Target, the bacterial ribonuclease VapC: MMKLTLDSSVIIAALRKQEPMHHQCRLLLQQVKEGKYMALESAIVLVEVTAAIRRRTGSRRLARQVRENLLQLDFLFFLELTESRMNSAARIGERVSLKGMDAIIAQVAEEEDSVLVTLDREFAEKVAEIVSVEEVEKLLAEG

Starting design, a 92-residue minibinder: NELSEEEKERKERELNEEIEDNMEKFQEILKEYFKVEKELEAVEEEEEEEESEEGEEEAEELREELEKLEKEAKKYKDKIKKLIQEKDKVRQ

In silico complex, binder last:
């Protein structure tokens, strides 16, 4: 069984048609919905996606709808931001020069031994020494 | 009263195994849900063309199966979430 941790870039791309990787990220989420992968997410991703939609669209209503829809998806497992997890993320930040939010997301991939999926190449390159990382297009080719 | 590091590691391994087992069951349910959902779509397309009593009964049976699978999936999702929370407490 392959477990994935998707960062905010993947989910935002799946939600917004104007994103260059929109189609591919939508297909990946459909594969998760169909049971091919287990998606284990940091709860911070919920915050990041909601904030990004509010900022990019200017719409409170749309941001609320996205937040509510993400919480209702049966195929995304959001792990809580506990003190234990935040301490572990901080230790990742000691080992790898990362933005705080990126360290929090990487922590879930480390904890669950899942494959991190991101559209951010710098993030992927920085964490490749500590977690498994894979590209959306390669996951789609595998099946 | 407090667990040794070895005991914490053993409990974490046991929880990881239980989580993985329930995740596999959850994935099987999602795959079956998708299969039944596609079958229902095909039956509904035929029903729109021919309007048969047999097609209507088949569609209702598939809808009932989807509802059963959805409830079962939610049960496993809730169990997986509780096990993950329990694992986090052991790691503290």
């Amino acid at each position: 069984m392959m477990k994935l941790t998707l960062d905010s870039s993947v989910i935002i791309a799946a939600l917004r048609k104007q994103e260059p990787m929109h189609h591919q990220c939508r297909l990946l989420l459909q594969q998760v919905k169909e049971g091919k992968y287990m998606a284990l997410e940091s709860a911070i991703v919920l915050v990041e996606v909601t904030a990004a939609i509010r900022r990019r669209t200017g719409s409170r209503r749309l941001a609320r709808q996205v937040r509510e829809n993400l919480l209702q998806l049966d195929f995304l497992f959001f792990l809580e931001l506990t003190e234990s997890r935040m301490n572990s993320a901080a230790r990742i930040g000691e080992r790898v020069s990362l933005k705080g939010m990126d360290a929090i997301i990487a922590q879930v991939a480390e904890e669950e031994d899942s494959v991190l999926v991101t559209l951010d190449r710098e993030f992927a390159e920085k964490v490749a020494e500590i977690v498994s990382v894979e590209e959306v297009e390669k996951l789609l080719a595998e099946g | 009263n407090e667990l040794s590091e070895e005991e914490k590691e053993r409990k974490e391994r046991e929880l990881n195994e239980e989580i993985e087992d329930n995740m596999e069951k959850f994935q099987e349910i999602l795959k079956e849900y998708f299969k039944v959902e596609k079958e229902l779509e095909a039956v509904e397309e035929e029903e729109e063309e021919e309007e048969s009593e047999e097609g209507e009964e088949e569609a209702e049976e598939l809808r009932e199966e989807l509802e059963k699978l959805e409830k079962e999936a939610k049960k496993y999702k809730d169990k997986i979430k509780k096990l993950i929370q329990e694992k986090d407490k052991v790691r503290q």

The site on VapC centred on strand residues Met38, Leu40, Phe77 and Leu79 and the loops around Gly35 and Asp74. Charged residues, including Lys3, Arg85, Glu111 and Glu112, lay around it, and the binder faced it with two helices. Nothing was measured: all structures and effects on binding were computed.

Step 1, F34K, ranked lower than the starting design. In the binder's first helix, Phe34 had rested against the target's Glu34, whereas lysine hydrogen-bonded to that residue's backbone. Binder Phe26 also moved off target Met38 and Phe77 toward Asp74 and Phe75, and this disturbed packing may have outweighed the new bond.

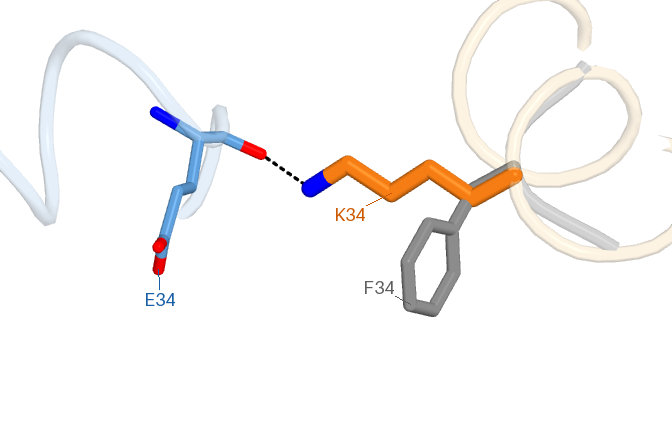
F34K beside target Glu34, with the old binder laid onto the new pose; close-ups show old side chains gray, new ones orange and target residues blue. Throughout, dashed lines are the polar contacts of just the one model drawn; the discussion ignores those that don't recur across predictions.

Step 2, F26R, had a strongly negative predicted effect. Binder Phe26, also in the first helix, had lain against target Met38 and Phe77. Arginine gave up those contacts for a hydrogen bond to the backbone of target Asp74. New salt bridges elsewhere did not compensate, suggesting that this hydrophobic patch was poorly served by a flexible, charged side chain.

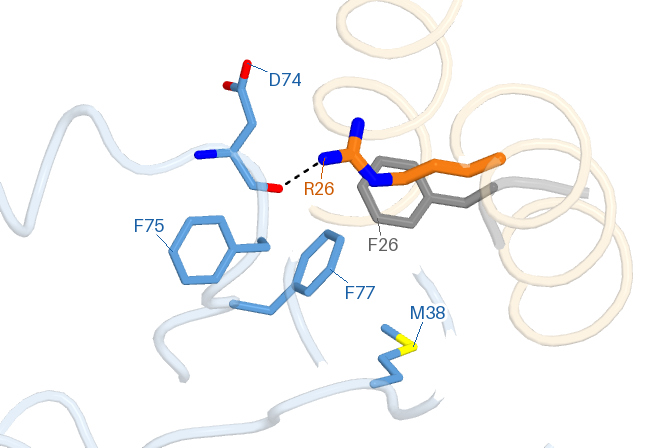
F26R with target Met38, Asp74, Phe75 and Phe77.

Step 3, M23Q/Q27K/K81I/Q92H, ranked far worse, and the binder could not be placed reliably. In the parent, Met23 had covered target Met1, Met38 and Leu40, while Gln27 met the same methionines and bonded to the Gly35 backbone. Binder Lys81 and Gln92 had more peripheral contacts. Making 23 polar and 27 charged plausibly spoiled the packing, but no mutation could be singled out.

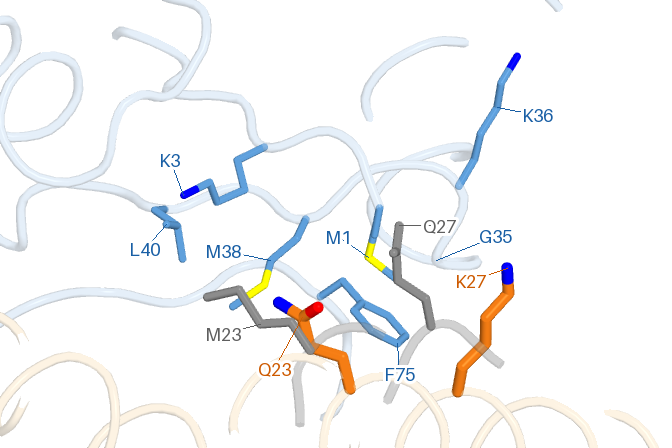
Q27K and M23Q with nearby target residues, including Met1, Gly35, Met38 and Leu40.

Step 4, E20Q/K31A/F34Y/D88S, left predicted binding about unchanged. Binder residue 20 lost its salt bridge to target Lys3, and Ala31 no longer lay against target Gly35. Ser88 gave up a hydrogen bond to target Thr82 but removed a negative charge near Glu111, while Tyr34 added a hydrogen bond to target Glu34. Gains and losses may have cancelled, and the parent was kept.

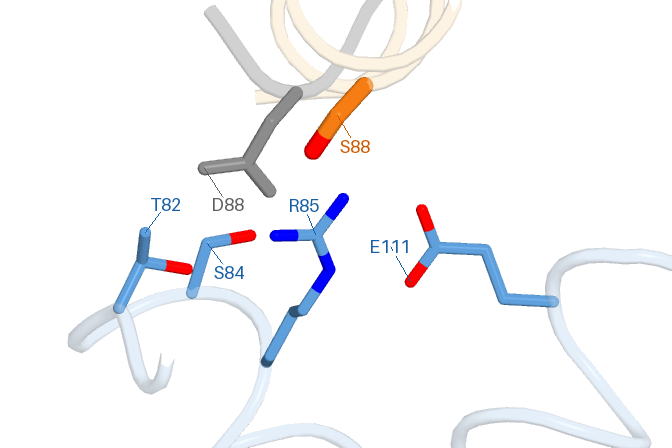
D88S with target Thr82, Ser84, Arg85 and Glu111.

Step 5, F34N/I80T, reduced predicted binding. Binder Asn34 still touched target Glu34, and Thr80, in the second helix, still touched target Phe77, so the contacts offered no clear explanation. Both replacements were smaller and more polar, and threonine may have covered the aromatic ring less well than isoleucine.

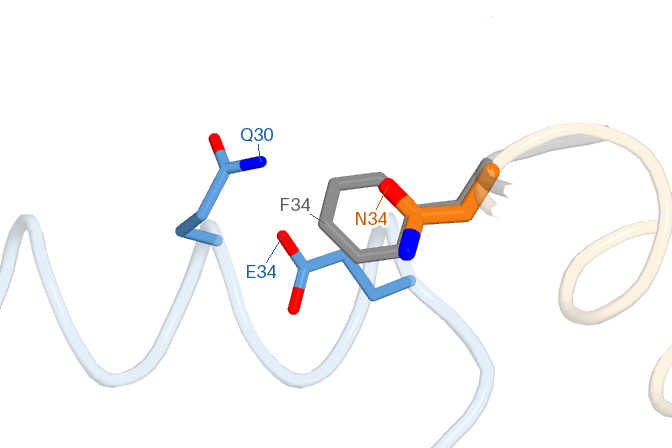
F34N with target Gln30 and Glu34.

Step 6, E20Q/Q27E/L30H/I84E, was expected to hurt. The binder again lost its salt bridge to target Lys3. Glu27 kept target Met1 but lost Met38 and the Gly35 backbone bond, and His30 lay on target Phe75 instead of Gly35. Residue 84 exchanged packing on target Leu79 for a salt bridge to Arg85, at the price of sitting near the like-charged Glu111 and Glu112. As in step 1, binder Phe26 left its patch.

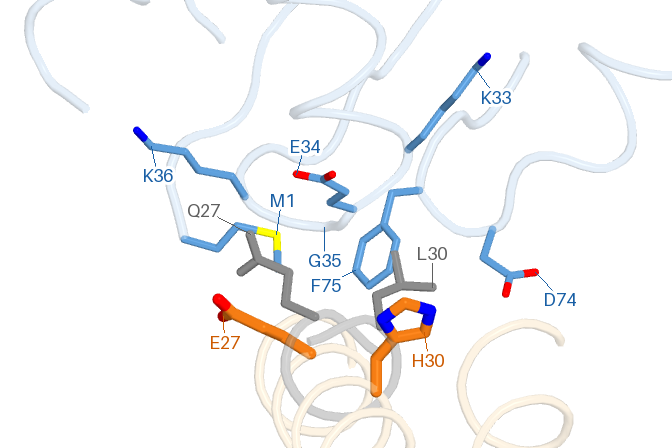
Q27E and L30H with nearby target residues, including Met1, Gly35 and Phe75.

Step 7, Q27F, ranked far lower, with no dependable binding arrangement. Binder Gln27 had combined packing on target Met1 and Met38 with a hydrogen bond to the Gly35 backbone. Phenylalanine could not supply that bond, and its rigid ring may have been too bulky beside the loop.

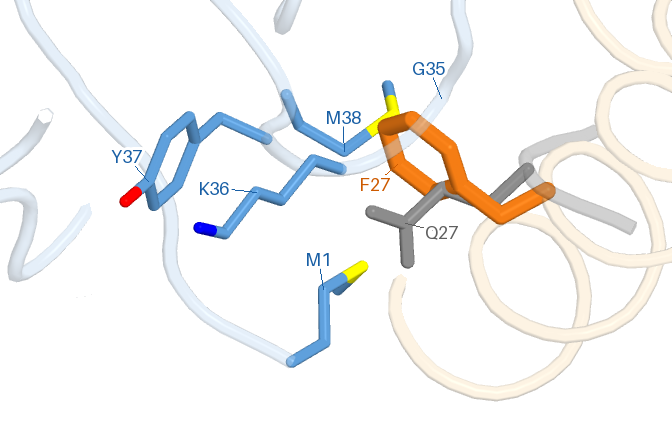
Q27F laid onto the earlier design's pose, with target Met1, Gly35, Lys36, Tyr37 and Met38.

Step 8, Y33R, improved predicted binding and became the parent. Tyr33, in the binder's first helix, had made no consistent contact, whereas arginine formed a salt bridge with target Asp74. Its long, positive side chain apparently reached an acidic partner at the edge of the site without costing any existing packing.

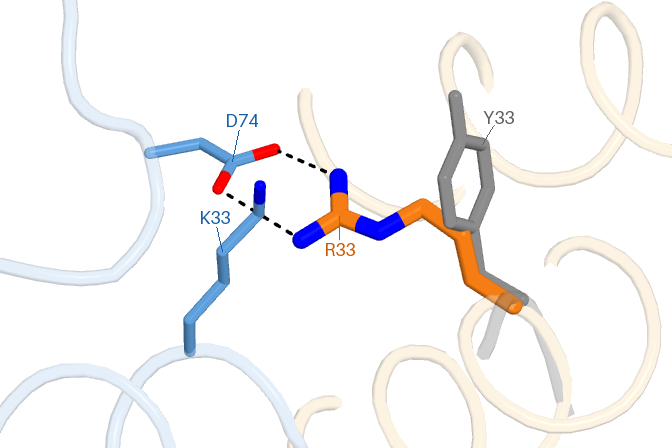
Y33R with target Lys33 and Asp74.

Step 9, E20W/R33Y, ranked much worse than this new parent. Restoring binder Tyr33 removed the salt bridge to target Asp74, and Trp20 traded the one to target Lys3 for packing on Met1. The reversal undid the gain of step 8, and the size of the drop hinted that tryptophan carried a cost of its own.

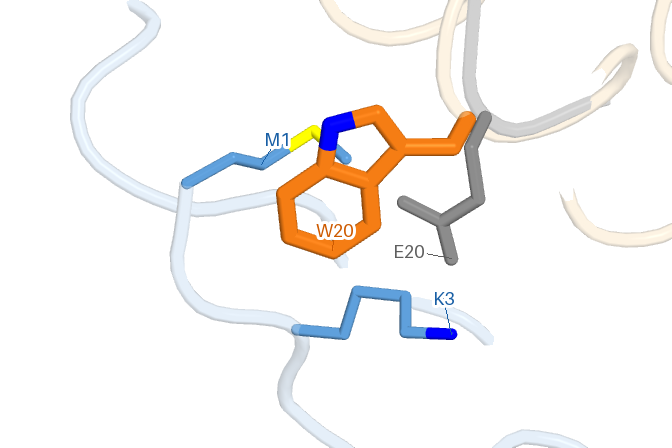
E20W with target Met1 and Lys3.

Step 10, F26L/I84V, sharply reduced predicted binding. Binder Leu26 touched target Phe75 instead of Met38 and Phe77, the shorter Val84 only grazed target Leu79, and Glu20 lost its pairing with target Lys3. Both replacements were hydrophobic, so side-chain size and shape seemed to matter too, though their shares could not be separated.

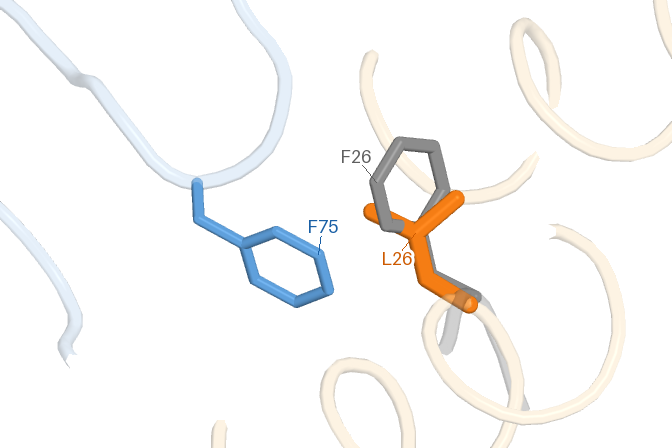
F26L near target Phe75, with the old binder laid onto the new pose.

Step 11, E37D, ranked about level with the parent and was not kept. Neither glutamate nor aspartate at this first-helix position made lasting contact with the target, consistent with a neutral result for a shorter side chain of the same charge.

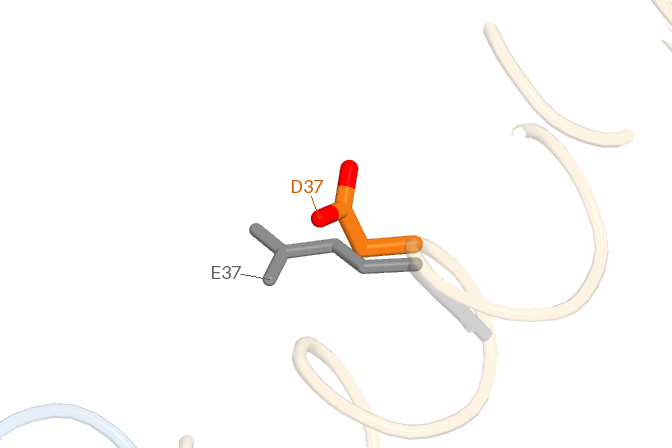
E37D, with no target residue close enough to be drawn.

Step 12, F26Y/R33L, was expected to hurt badly. Binder Tyr26 retained target Met38 and Phe77 and added a hydrogen bond to the Asp74 backbone. Leu33, however, could not maintain the salt bridge to Asp74, and binder Lys77 lost its bond to the backbone of target Leu76. Because arginine was removed at the same time, the effect of the tyrosine hydroxyl remained uncertain.

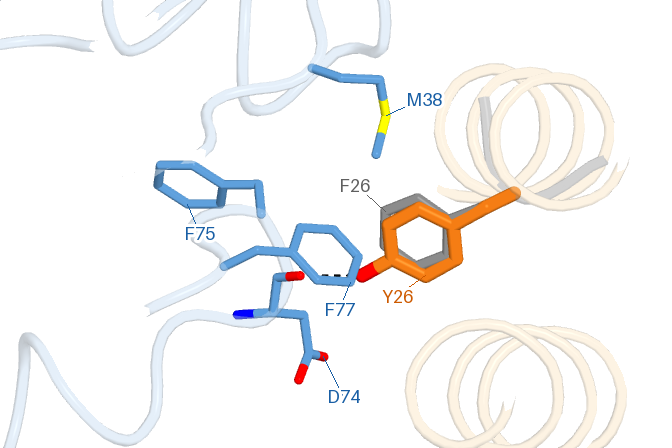
F26Y with target Met38, Asp74, Phe75 and Phe77.

Step 13, F26P, ranked far below the parent. Binder Pro26 lost target Met38 and Phe77 and only brushed Phe75. The whole binder shifted, parting its Glu20 from target Lys3, Met23 from Leu40 and Gln27 from Met1. Proline removed the aromatic surface and, lacking a backbone NH, probably strained the helix as well.

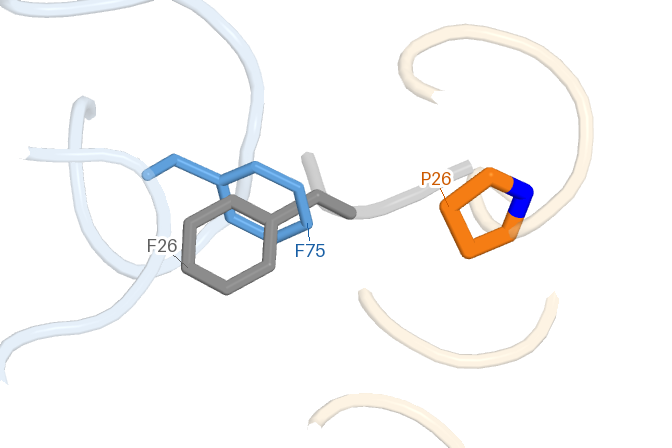
F26P near target Phe75, with the old binder laid onto the new pose.

Step 14, K31Q/F34A, had a positive predicted effect, and both mutations were carried forward. Binder Lys31 had simply rested on target Gly35. Gln31 kept that contact and added a hydrogen bond to the Gly35 backbone, while its own backbone bonded to that of target Glu34. Binder Ala34 still touched Glu34 despite its small size. The pair may have let the helix settle closer to the loop, although neither mutation was tried alone.

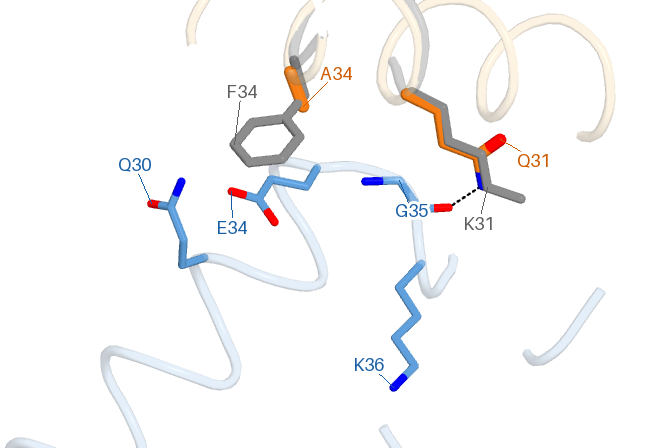
K31Q and F34A with target Gln30, Glu34, Gly35 and Lys36.

Step 15, E39K/K81M/K87R/D88Q, ranked higher and replaced the parent. In the binder's second helix, Met81 settled onto target Phe77 and Leu79, where lysine had only skimmed Phe77. Arg87 formed salt bridges with target Glu111 and Glu112, whereas Lys87 had no consistent partner in the parent. Gln88 lay against Glu111, giving up aspartate's salt bridge to target Arg85 but also its unfavorable proximity to Glu80 and Glu111. Binder residue 39 stayed out of contact. Fuller hydrophobic cover and better charge matching were both plausible contributors.

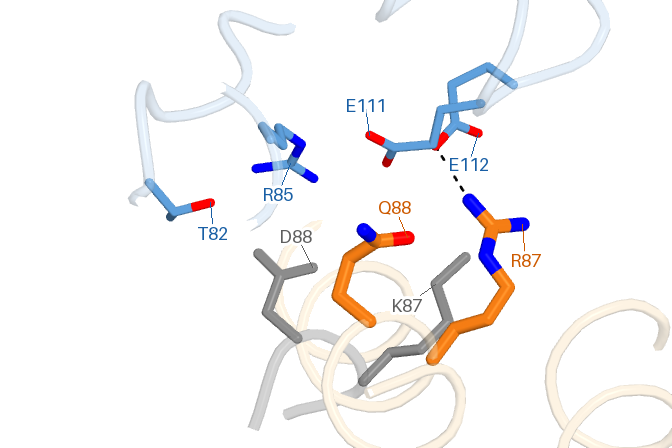
D88Q and K87R with target Thr82, Arg85, Glu111 and Glu112.

Step 16, Q27M/R87D, made little difference to predicted binding and was not adopted. Binder Met27 lost glutamine's hydrogen bonds to the target's Gly35 and Lys36 backbone but packed broadly against Met1, Gly35, Lys36, Tyr37 and Met38. Asp87 lost the salt bridges to target Glu111 and Glu112, while binder Gln88 gained a hydrogen bond to Glu111. Either these changes offset each other, or the Arg87 salt bridges mattered less than they appeared to.

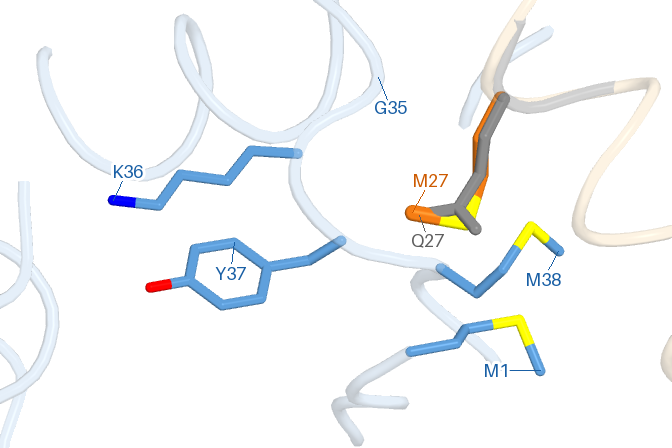
Q27M with target Met1, Gly35, Lys36, Tyr37 and Met38.

The best design was that of step 15, carrying K31Q/Y33R/F34A/E39K/K81M/K87R/D88Q. It ranked far better than the start, and its interface was predicted with confidence.

Final sequence: NELSEEEKERKERELNEEIEDNMEKFQEILQERAKVEKKLEAVEEEEEEEESEEGEEEAEELREELEKLEKEAKKYKDKIMKLIQERQKVRQ

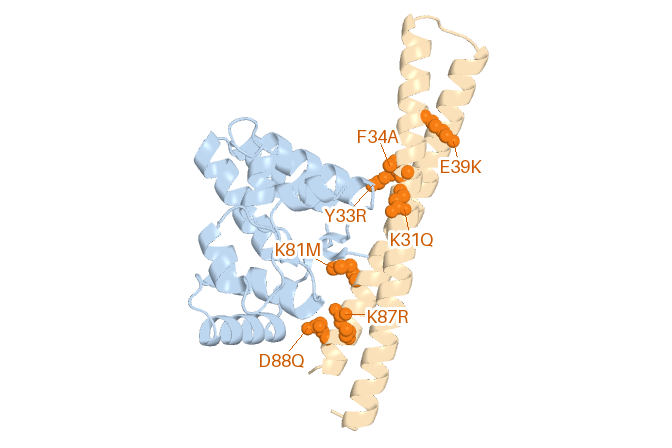
The final complex, with the target pale blue, the binder pale orange and side chains that differ from the start as orange spheres.

Overall, the predictions favored hydrophobic cover of the target's strands: binder Phe26 on Met38 and Phe77, Met23 on Met1, Met38 and Leu40, and Ile80, Met81 and Ile84 over Phe77 and Leu79. The evidence was strongest for Phe26, since every design that replaced it ranked far lower, including the single mutations to arginine and proline.

Along the target's Gly35 loop, the predictions favored binder Gln27 and Gln31 as backbone hydrogen-bond partners, with alanine at 34 accompanying Gln31. Flexible methionine appeared tolerable at 27. Beside target Asp74, the clearest isolated gain came from binder Arg33, while binder Lys77 retained its starting hydrogen bonds to the neighbouring backbone. Arginine at 87 and neutral glutamine at 88 suited target Glu111 and Glu112, though their individual value was uncertain.

The predictions argued against phenylalanine at binder position 27, lysine at 34 and removal of Arg33. From combined mutations only, they also disfavored tryptophan at 20 and smaller or more polar residues at 23, 80 and 84.